Student: The target is a STAS domain-containing protein from Streptomycetaceae, possibly just one domain of it, and the binder is a nanobody.

Target sequence: MTSARPAAGLGVSALAGRPGLRLWGEIGLRTSRTWAGALESLPGLGGSARCVYLELSGVTFVDVAGATALALTAQGLDGGRRIIVHRPPPSLCRTLEMFWSDLAGIEVTA

Starting nanobody: QVQLVESGGGLVQPGRSLRLSCAASGYTLNASAVAWYRQAPGKQRELVASILAGDILVYADSVKGRFTISRDNGKNTVYLQMNSLKPEDTAVYYCNVPDKNYWGQGTQVTVSS

Here is the predicted structure of the unmutated complex.
Amino acid sequence: MTSARPAAGLGVSALAGRPGLRLWGEIGLRTSRTWAGALESLPGLGGSARCVYLELSGVTFVDVAGATALALTAQGLDGGRRIIVHRPPPSLCRTLEMFWSDLAGIEVTA
Amino acid sequence: QVQLVESGGGLVQPGRSLRLSCAASGYTLNASAVAWYRQAPGKQRELVASILAGDILVYADSVKGRFTISRDNGKNTVYLQMNSLKPEDTAVYYCNVPDKNYWGQGTQVTVSS
């Protein structure tokens, strides 16, 4: 009996040239540990930098729990610091707009 | 009181290997994210490798396939195996616990003919 090993549902690598991470895949129940680990590490990756970066152009979906985890991470930043989220999937944008529209610690870029 | 102590740096020729160690005291590394950074003179510090929560391994693209991060929880130590070293790998290498902003003193790695 052989089962195909499912592809990793969420990949993570270091960004070149700026503090942050690139991710690809889906952010949901099966990948929540990977996402939580990335978010837990993200603020410290910047040291004293005002901005840390998430490159999400390879992420096709983010569930509500994943979006909430990101928002809570941003809320926990020291004042004036921000997470710059580049090319998030529409699902993340919708959740942030619906539930976190006033959150100062996140900036979305295209 | 928490200390992170890096060791294993040195002067080596291109193509050779080094193994860096980061030993912790006063703090247990086994569930924590741990990272290796490096800083070359005149450049910004950059993330080289990290073990995230859940033992998920992350590398900078410039070191993938050459460097391997690992952890020995019995020794409360994190390692960076650096193979096929290049002159551009020359830097001070730092161990860091991102969640706590703990940093080691750094260990110099110099890759030169």

Numbering runs sequentially along each chain, with no antibody scheme. Where is the site?

Tutor: It spans a target strand, Val12 to Ala14, and a helical stretch including Thr34, Gly37, Ala38, Glu40, Gly44 and Leil45's neighbourhood, ending at Leu45. The nanobody meets it with CDR2, CDR3 and framework residues. All structures and binding changes here are computed predictions, not laboratory measurements.

Student: What happens on changing the binder's leucine 52 to phenylalanine and tyrosine 59 to phenylalanine, both in CDR2?

Tutor: The pair is predicted to be very harmful. Leu52 lies against target Gly37 and Ala38, and Tyr59 makes a backbone-to-backbone hydrogen bond with target Ala14. The variant has no reliable placement, so its contacts are unknown. A ring at 52 may crowd the helix.

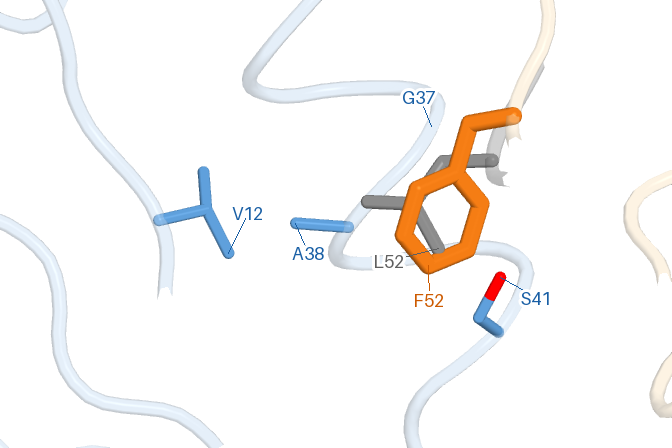
Leucine 52 to phenylalanine, overlaid on the earlier pose, with the old side chain gray, the new one orange, and target Val12, Gly37, Ala38 and Ser41 blue. Throughout, dashed lines are the polar contacts of just the one model drawn; a bond that most other predictions lack is treated as absent in the text.

Student: And isoleucine 56 to proline in CDR2, with aspartate 99 to glutamate in CDR3?

Tutor: This is expected to be a much weaker binder, with no trustworthy pose. In the baseline, the best design so far, Ile56 touches target Thr34 and Asp99 sits against target Glu40. Proline could distort CDR2, while glutamate keeps a negative charge that may repel Glu40.

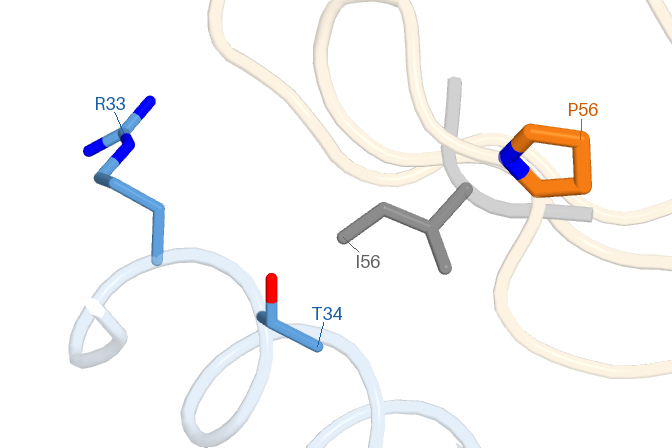
Isoleucine 56 to proline, with target Arg33 and Thr34.

Student: What about tyrosine 59 to asparagine with proline 98 to phenylalanine, in CDR3?

Tutor: That gives a far poorer predicted binder. Pro98 rests on target Gly44 and Tyr59 bonds to the strand, but the variant cannot be placed with confidence. Asparagine could make the same backbone bond, so that contact alone offers no explanation.

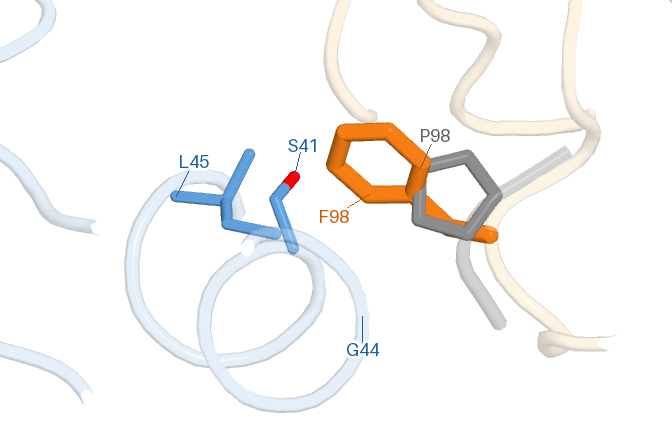
Proline 98 to phenylalanine, with target Ser41, Gly44 and Leu45.

Student: Suppose we change alanine 33 to glutamate, in CDR1, and proline 98 to leucine?

Tutor: Together they are predicted to be very helpful, and this becomes the baseline. Ala33 only grazes target Ser41, whereas Glu33 packs against it and forms a hydrogen bond, despite the like charge of target Glu40 nearby. Leu98 keeps the Gly44 contact and adds Leu45, a natural hydrophobic partner. Binder Ala53 also gains contact with target Gly37. Either substitution, or both, could account for the gain.

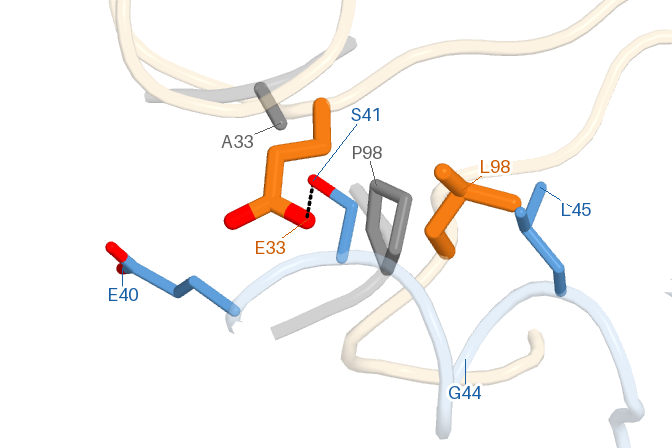
Proline 98 to leucine and alanine 33 to glutamate, with target Glu40, Ser41, Gly44 and Leu45.

Student: How about leucine 29 to valine, in CDR1, with aspartate 99 to asparagine?

Tutor: The step is predicted to be harmless but no real help, so the baseline stays. Position 29 has no stable target contact with either residue. Asp99 now has none either, and although Asn99 adds a hydrogen bond to the backbone of target Gly44, no clear benefit follows.

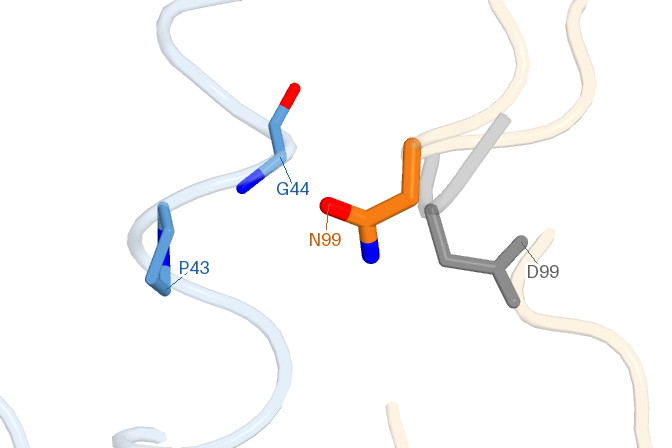
Aspartate 99 to asparagine, with target Pro43 and Gly44.

Student: And leucine 29 to valine with glycine 54 to leucine, in CDR2?

Tutor: This is expected to be a stronger binder, and both substitutions are kept. Gly54 makes no steady contact, but Leu54 covers target Arg33, Ala36 and Gly37, and its backbone hydrogen-bonds to Arg33. Small helix residues plausibly leave room for leucine to lie close. Binder Val58 gains target Leu21, while Ile56 loses Gly37 and framework Tyr37 loses its bond to the Leu45 backbone. Val29 remains out of contact, so Leu54 is the likelier cause, though it is not tested alone.

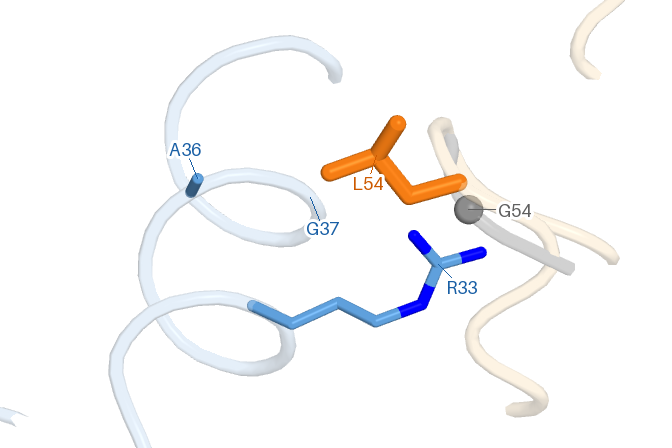
Glycine 54 to leucine, with target Arg33, Ala36 and Gly37.

Student: What do alanine 53 to histidine and valine 58 to tyrosine do in CDR2?

Tutor: They make a much poorer predicted binder. Ala53 fits against target Gly37 and Glu40, with a backbone hydrogen bond to Ser41, and Val58 contacts target Val12, Ser13, Ala14 and Leu21. No dependable pose emerges with the two rings, perhaps because one or both are too bulky.

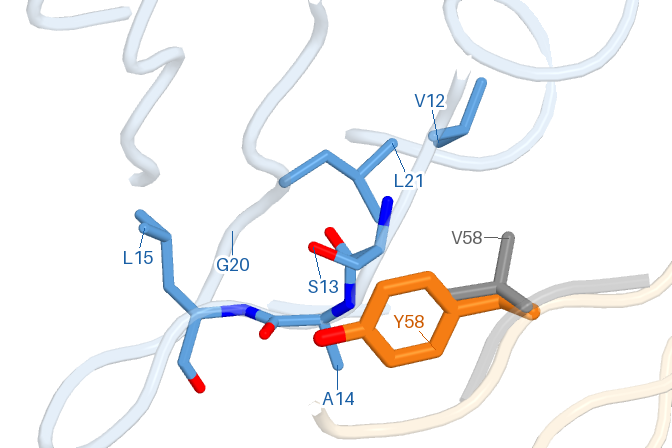
Valine 58 to tyrosine, overlaid on the earlier pose, with target Val12, Ser13, Ala14 and Leu21.

Student: What about glutamate 33 to arginine with leucine 98 to serine?

Tutor: The combination is predicted to be strongly harmful. Arg33 on the binder still touches target Ser41 but lacks the hydrogen bond, and it forms no salt bridge with Glu40. Small, polar Ser98 loses Gly44 and Leu45, although binder Asp99 picks up Gly44. Those losses apparently outweigh any relief from charge repulsion.

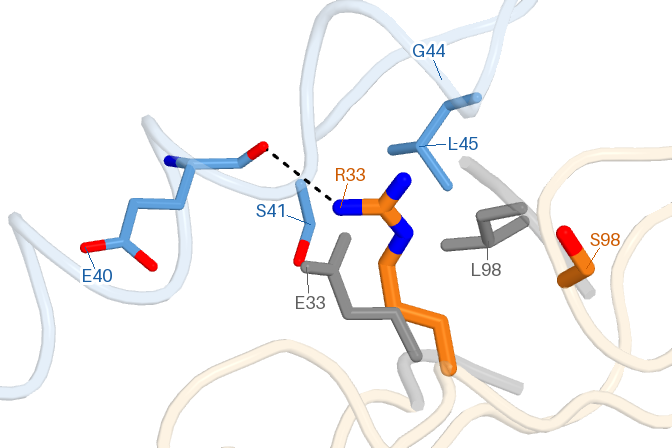
Glutamate 33 to arginine and leucine 98 to serine, with target Glu40, Ser41, Gly44 and Leu45.

Student: And glutamate 33 to asparagine with leucine 98 to histidine?

Tutor: A far weaker binder is expected, and its placement is uncertain. Asparagine may be too short to reproduce Glu33's bond to target Ser41, and histidine is a more polar partner for target Leu45.

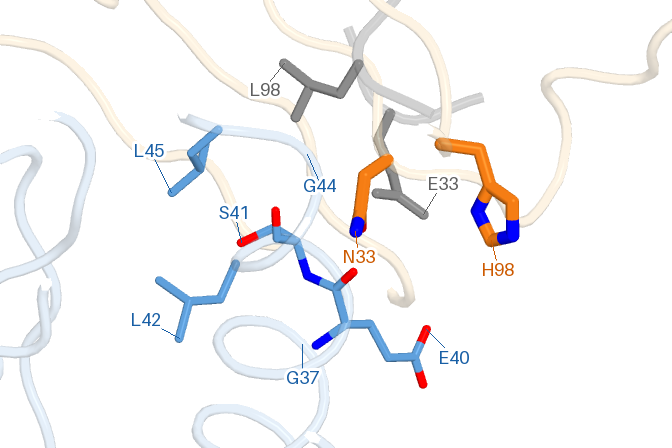
Glutamate 33 to asparagine and leucine 98 to histidine, with target Glu40, Ser41, Gly44 and Leu45.

Student: Take glutamate 33 to leucine, with leucine 54 to glycine.

Tutor: That is a much poorer predicted binder. Leu33 packs against target Ser41, but its side chain cannot hydrogen-bond. Gly54 gives up the contacts with target Arg33, Ala36 and Gly37. Elsewhere, binder Val58 loses Leu21, and framework Asp61 loses a hydrogen bond to target Ser13.

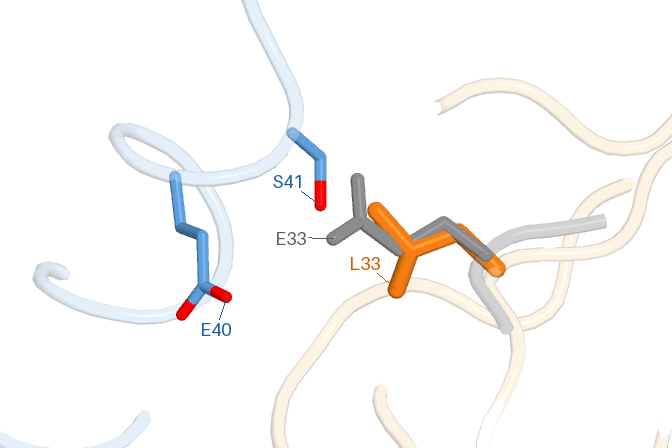
Glutamate 33 to leucine, with target Glu40 and Ser41.

Student: How do isoleucine 56 to phenylalanine and tyrosine 59 to leucine fare?

Tutor: They are predicted to be very harmful. The baseline has Ile56 on target Thr34 and Tyr59 bonded to Ala14, while the variant yields no credible pose. Both new residues are hydrophobic, so shape may matter, but the contacts cannot settle it.

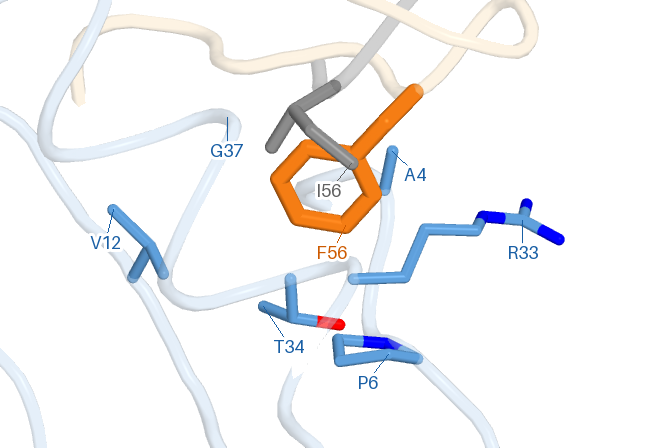
Isoleucine 56 to phenylalanine, with target Val12, Arg33, Thr34 and Gly37.

Student: What about glutamate 33 to isoleucine with leucine 54 to glycine?

Tutor: This is expected to be a weaker binder. Ile33 touches target Ser41 without the hydrogen bond, and Gly54 merely brushes target Arg33. Binder Val58 loses Leu21, while Ile56 regains Gly37. The drop is smaller than with Leu33 and the same glycine, so isoleucine seems the better tolerated of the two, though their own contacts don't show why.

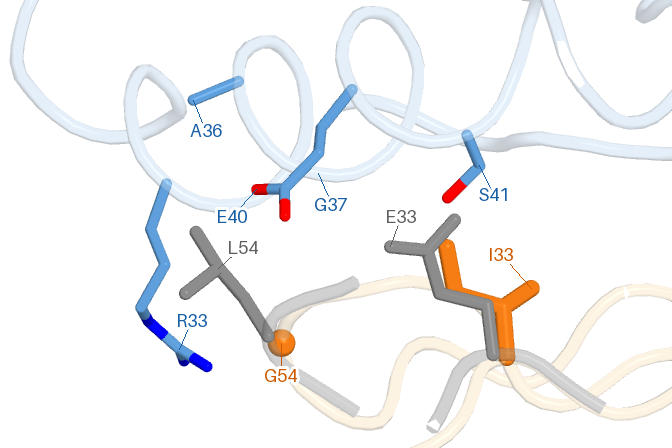
Leucine 54 to glycine and glutamate 33 to isoleucine, with target Arg33, Ala36, Gly37, Glu40 and Ser41.

Student: And leucine 54 to threonine with leucine 98 to lysine?

Tutor: The result is a far poorer predicted binder that cannot be placed reliably. Threonine offers less nonpolar surface for target Arg33, Ala36 and Gly37, and lysine would bring a charge toward Leu45. Either could undermine the packing.

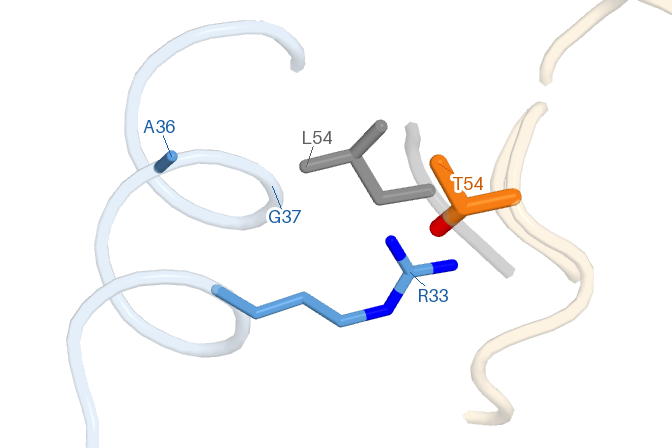
Leucine 54 to threonine, overlaid on the earlier pose, with target Arg33, Ala36 and Gly37.

Student: What happens with alanine 53 to lysine and isoleucine 56 to threonine?

Tutor: This step is predicted to be severely harmful, leaving no convincing pose. Lysine might in principle pair with target Glu40, but Ala53 lies close against the helix, where a long side chain may not fit. Threonine also offers target Thr34 less hydrophobic surface than Ile56 does.

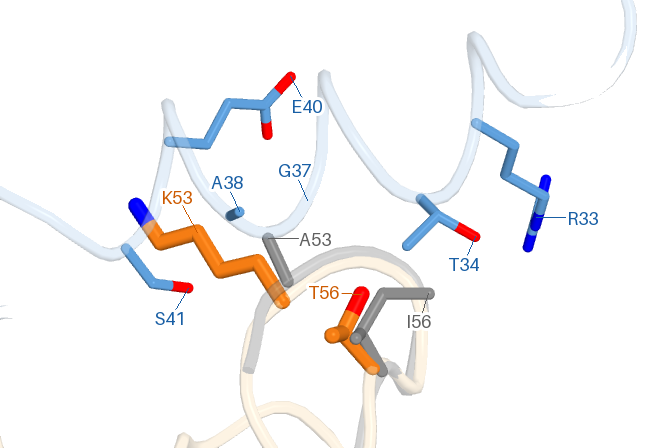
Alanine 53 to lysine and isoleucine 56 to threonine, with target Thr34, Gly37, Glu40 and Ser41.

Student: How about leucine 52 to glutamine with tyrosine 59 to histidine?

Tutor: It is expected to be a much weaker binder, with its position unresolved. In this baseline Leu52 packs against target Leu21 and Ser41, and a polar amide may suit that spot poorly. Histidine's effect on the backbone bond to Ala14 is unknown.

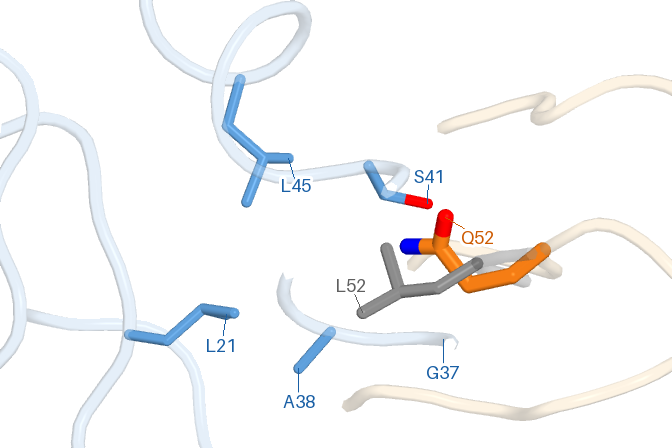
Leucine 52 to glutamine, overlaid on the earlier pose, with target Leu21, Ser41 and Leu45.

Student: And leucine 57 to isoleucine, in CDR2, with aspartate 99 to asparagine?

Tutor: The pair is predicted to be helpful and joins the baseline. Neither residue at 57 makes steady target contact. Asp99 has none, Asn99 just skims target Glu40 and Gly44, and binder Val58 loses Ala14 and Leu21, so the contacts don't explain the gain. Removing a negative charge near Glu40 might help, but the same substitution brings no clear benefit in its earlier pairing.

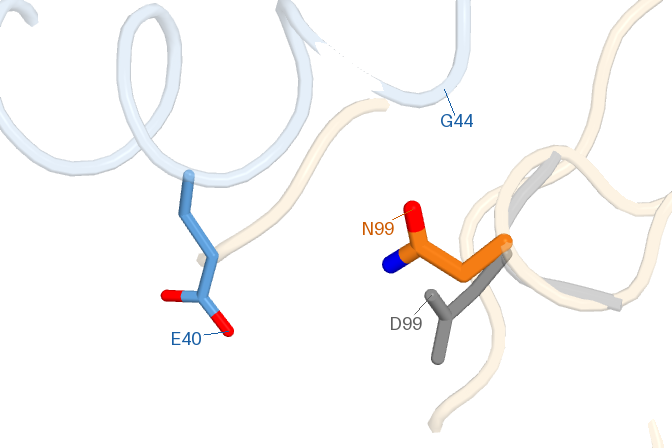
Aspartate 99 to asparagine, with target Glu40 and Gly44.

Student: What about leucine 52 to threonine with leucine 98 to valine?

Tutor: That makes a far poorer predicted binder, without a reliable pose. Both side chains are shorter and branch close to the backbone, so they may fall short of target Leu21 and Ser41 at 52, and Gly44 and Leu45 at 98.

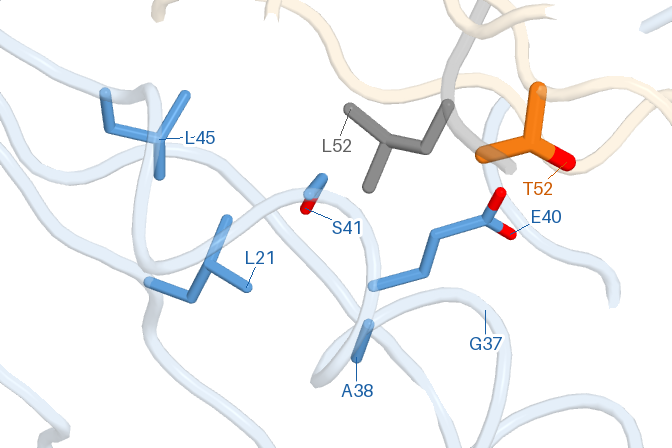
Leucine 52 to threonine, with target Leu21, Ser41 and Leu45.

Student: Which design comes out best overall?

Tutor: The one carrying Val29, Glu33, Leu54, Ile57, Leu98 and Asn99. It is expected to be a much stronger binder than the start, and its interface is predicted with confidence.

Final nanobody: QVQLVESGGGLVQPGRSLRLSCAASGYTVNASEVAWYRQAPGKQRELVASILALDIIVYADSVKGRFTISRDNGKNTVYLQMNSLKPEDTAVYYCNVLNKNYWGQGTQVTVSS

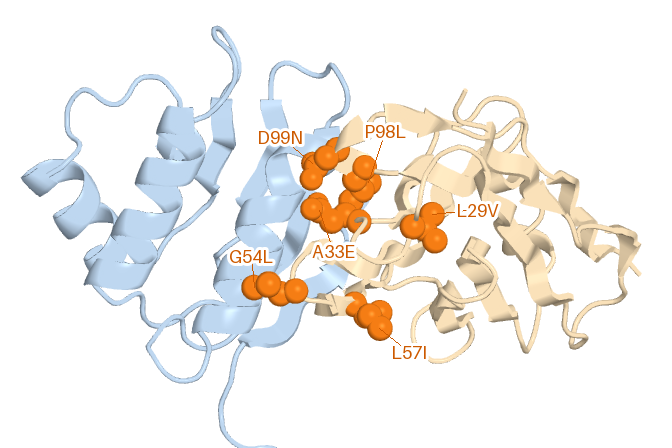
The final complex, with the target pale blue, the binder pale orange, and side chains that differ from the start as orange spheres.

Student: So what does this target want from a binder?

Tutor: Along the helical stretch, the predictions favor leucine at binder 54 over target Arg33, Ala36 and Gly37, leucine at 98 against Gly44 and Leu45, and leucine at 52 between Leu21 and Ser41. They favor a small Ala53 close to Gly37, Ile56 on Thr34, and Glu33 hydrogen-bonding to Ser41, even with Glu40 nearby.

On the strands, the favored design has Val58 against target Val12 and Ser13, Leu47 against Ala14, Tyr59 bonded to the Ala14 backbone, and Asp61 in a salt bridge with Arg22.

Every step substitutes two residues, so single-position lessons are inferences. Still, the predictions argue against bulky replacements at 53, 56 and 58, proline at 56, shorter or polar replacements for the three leucines, giving up the Glu33 hydrogen bond, and replacing Tyr59.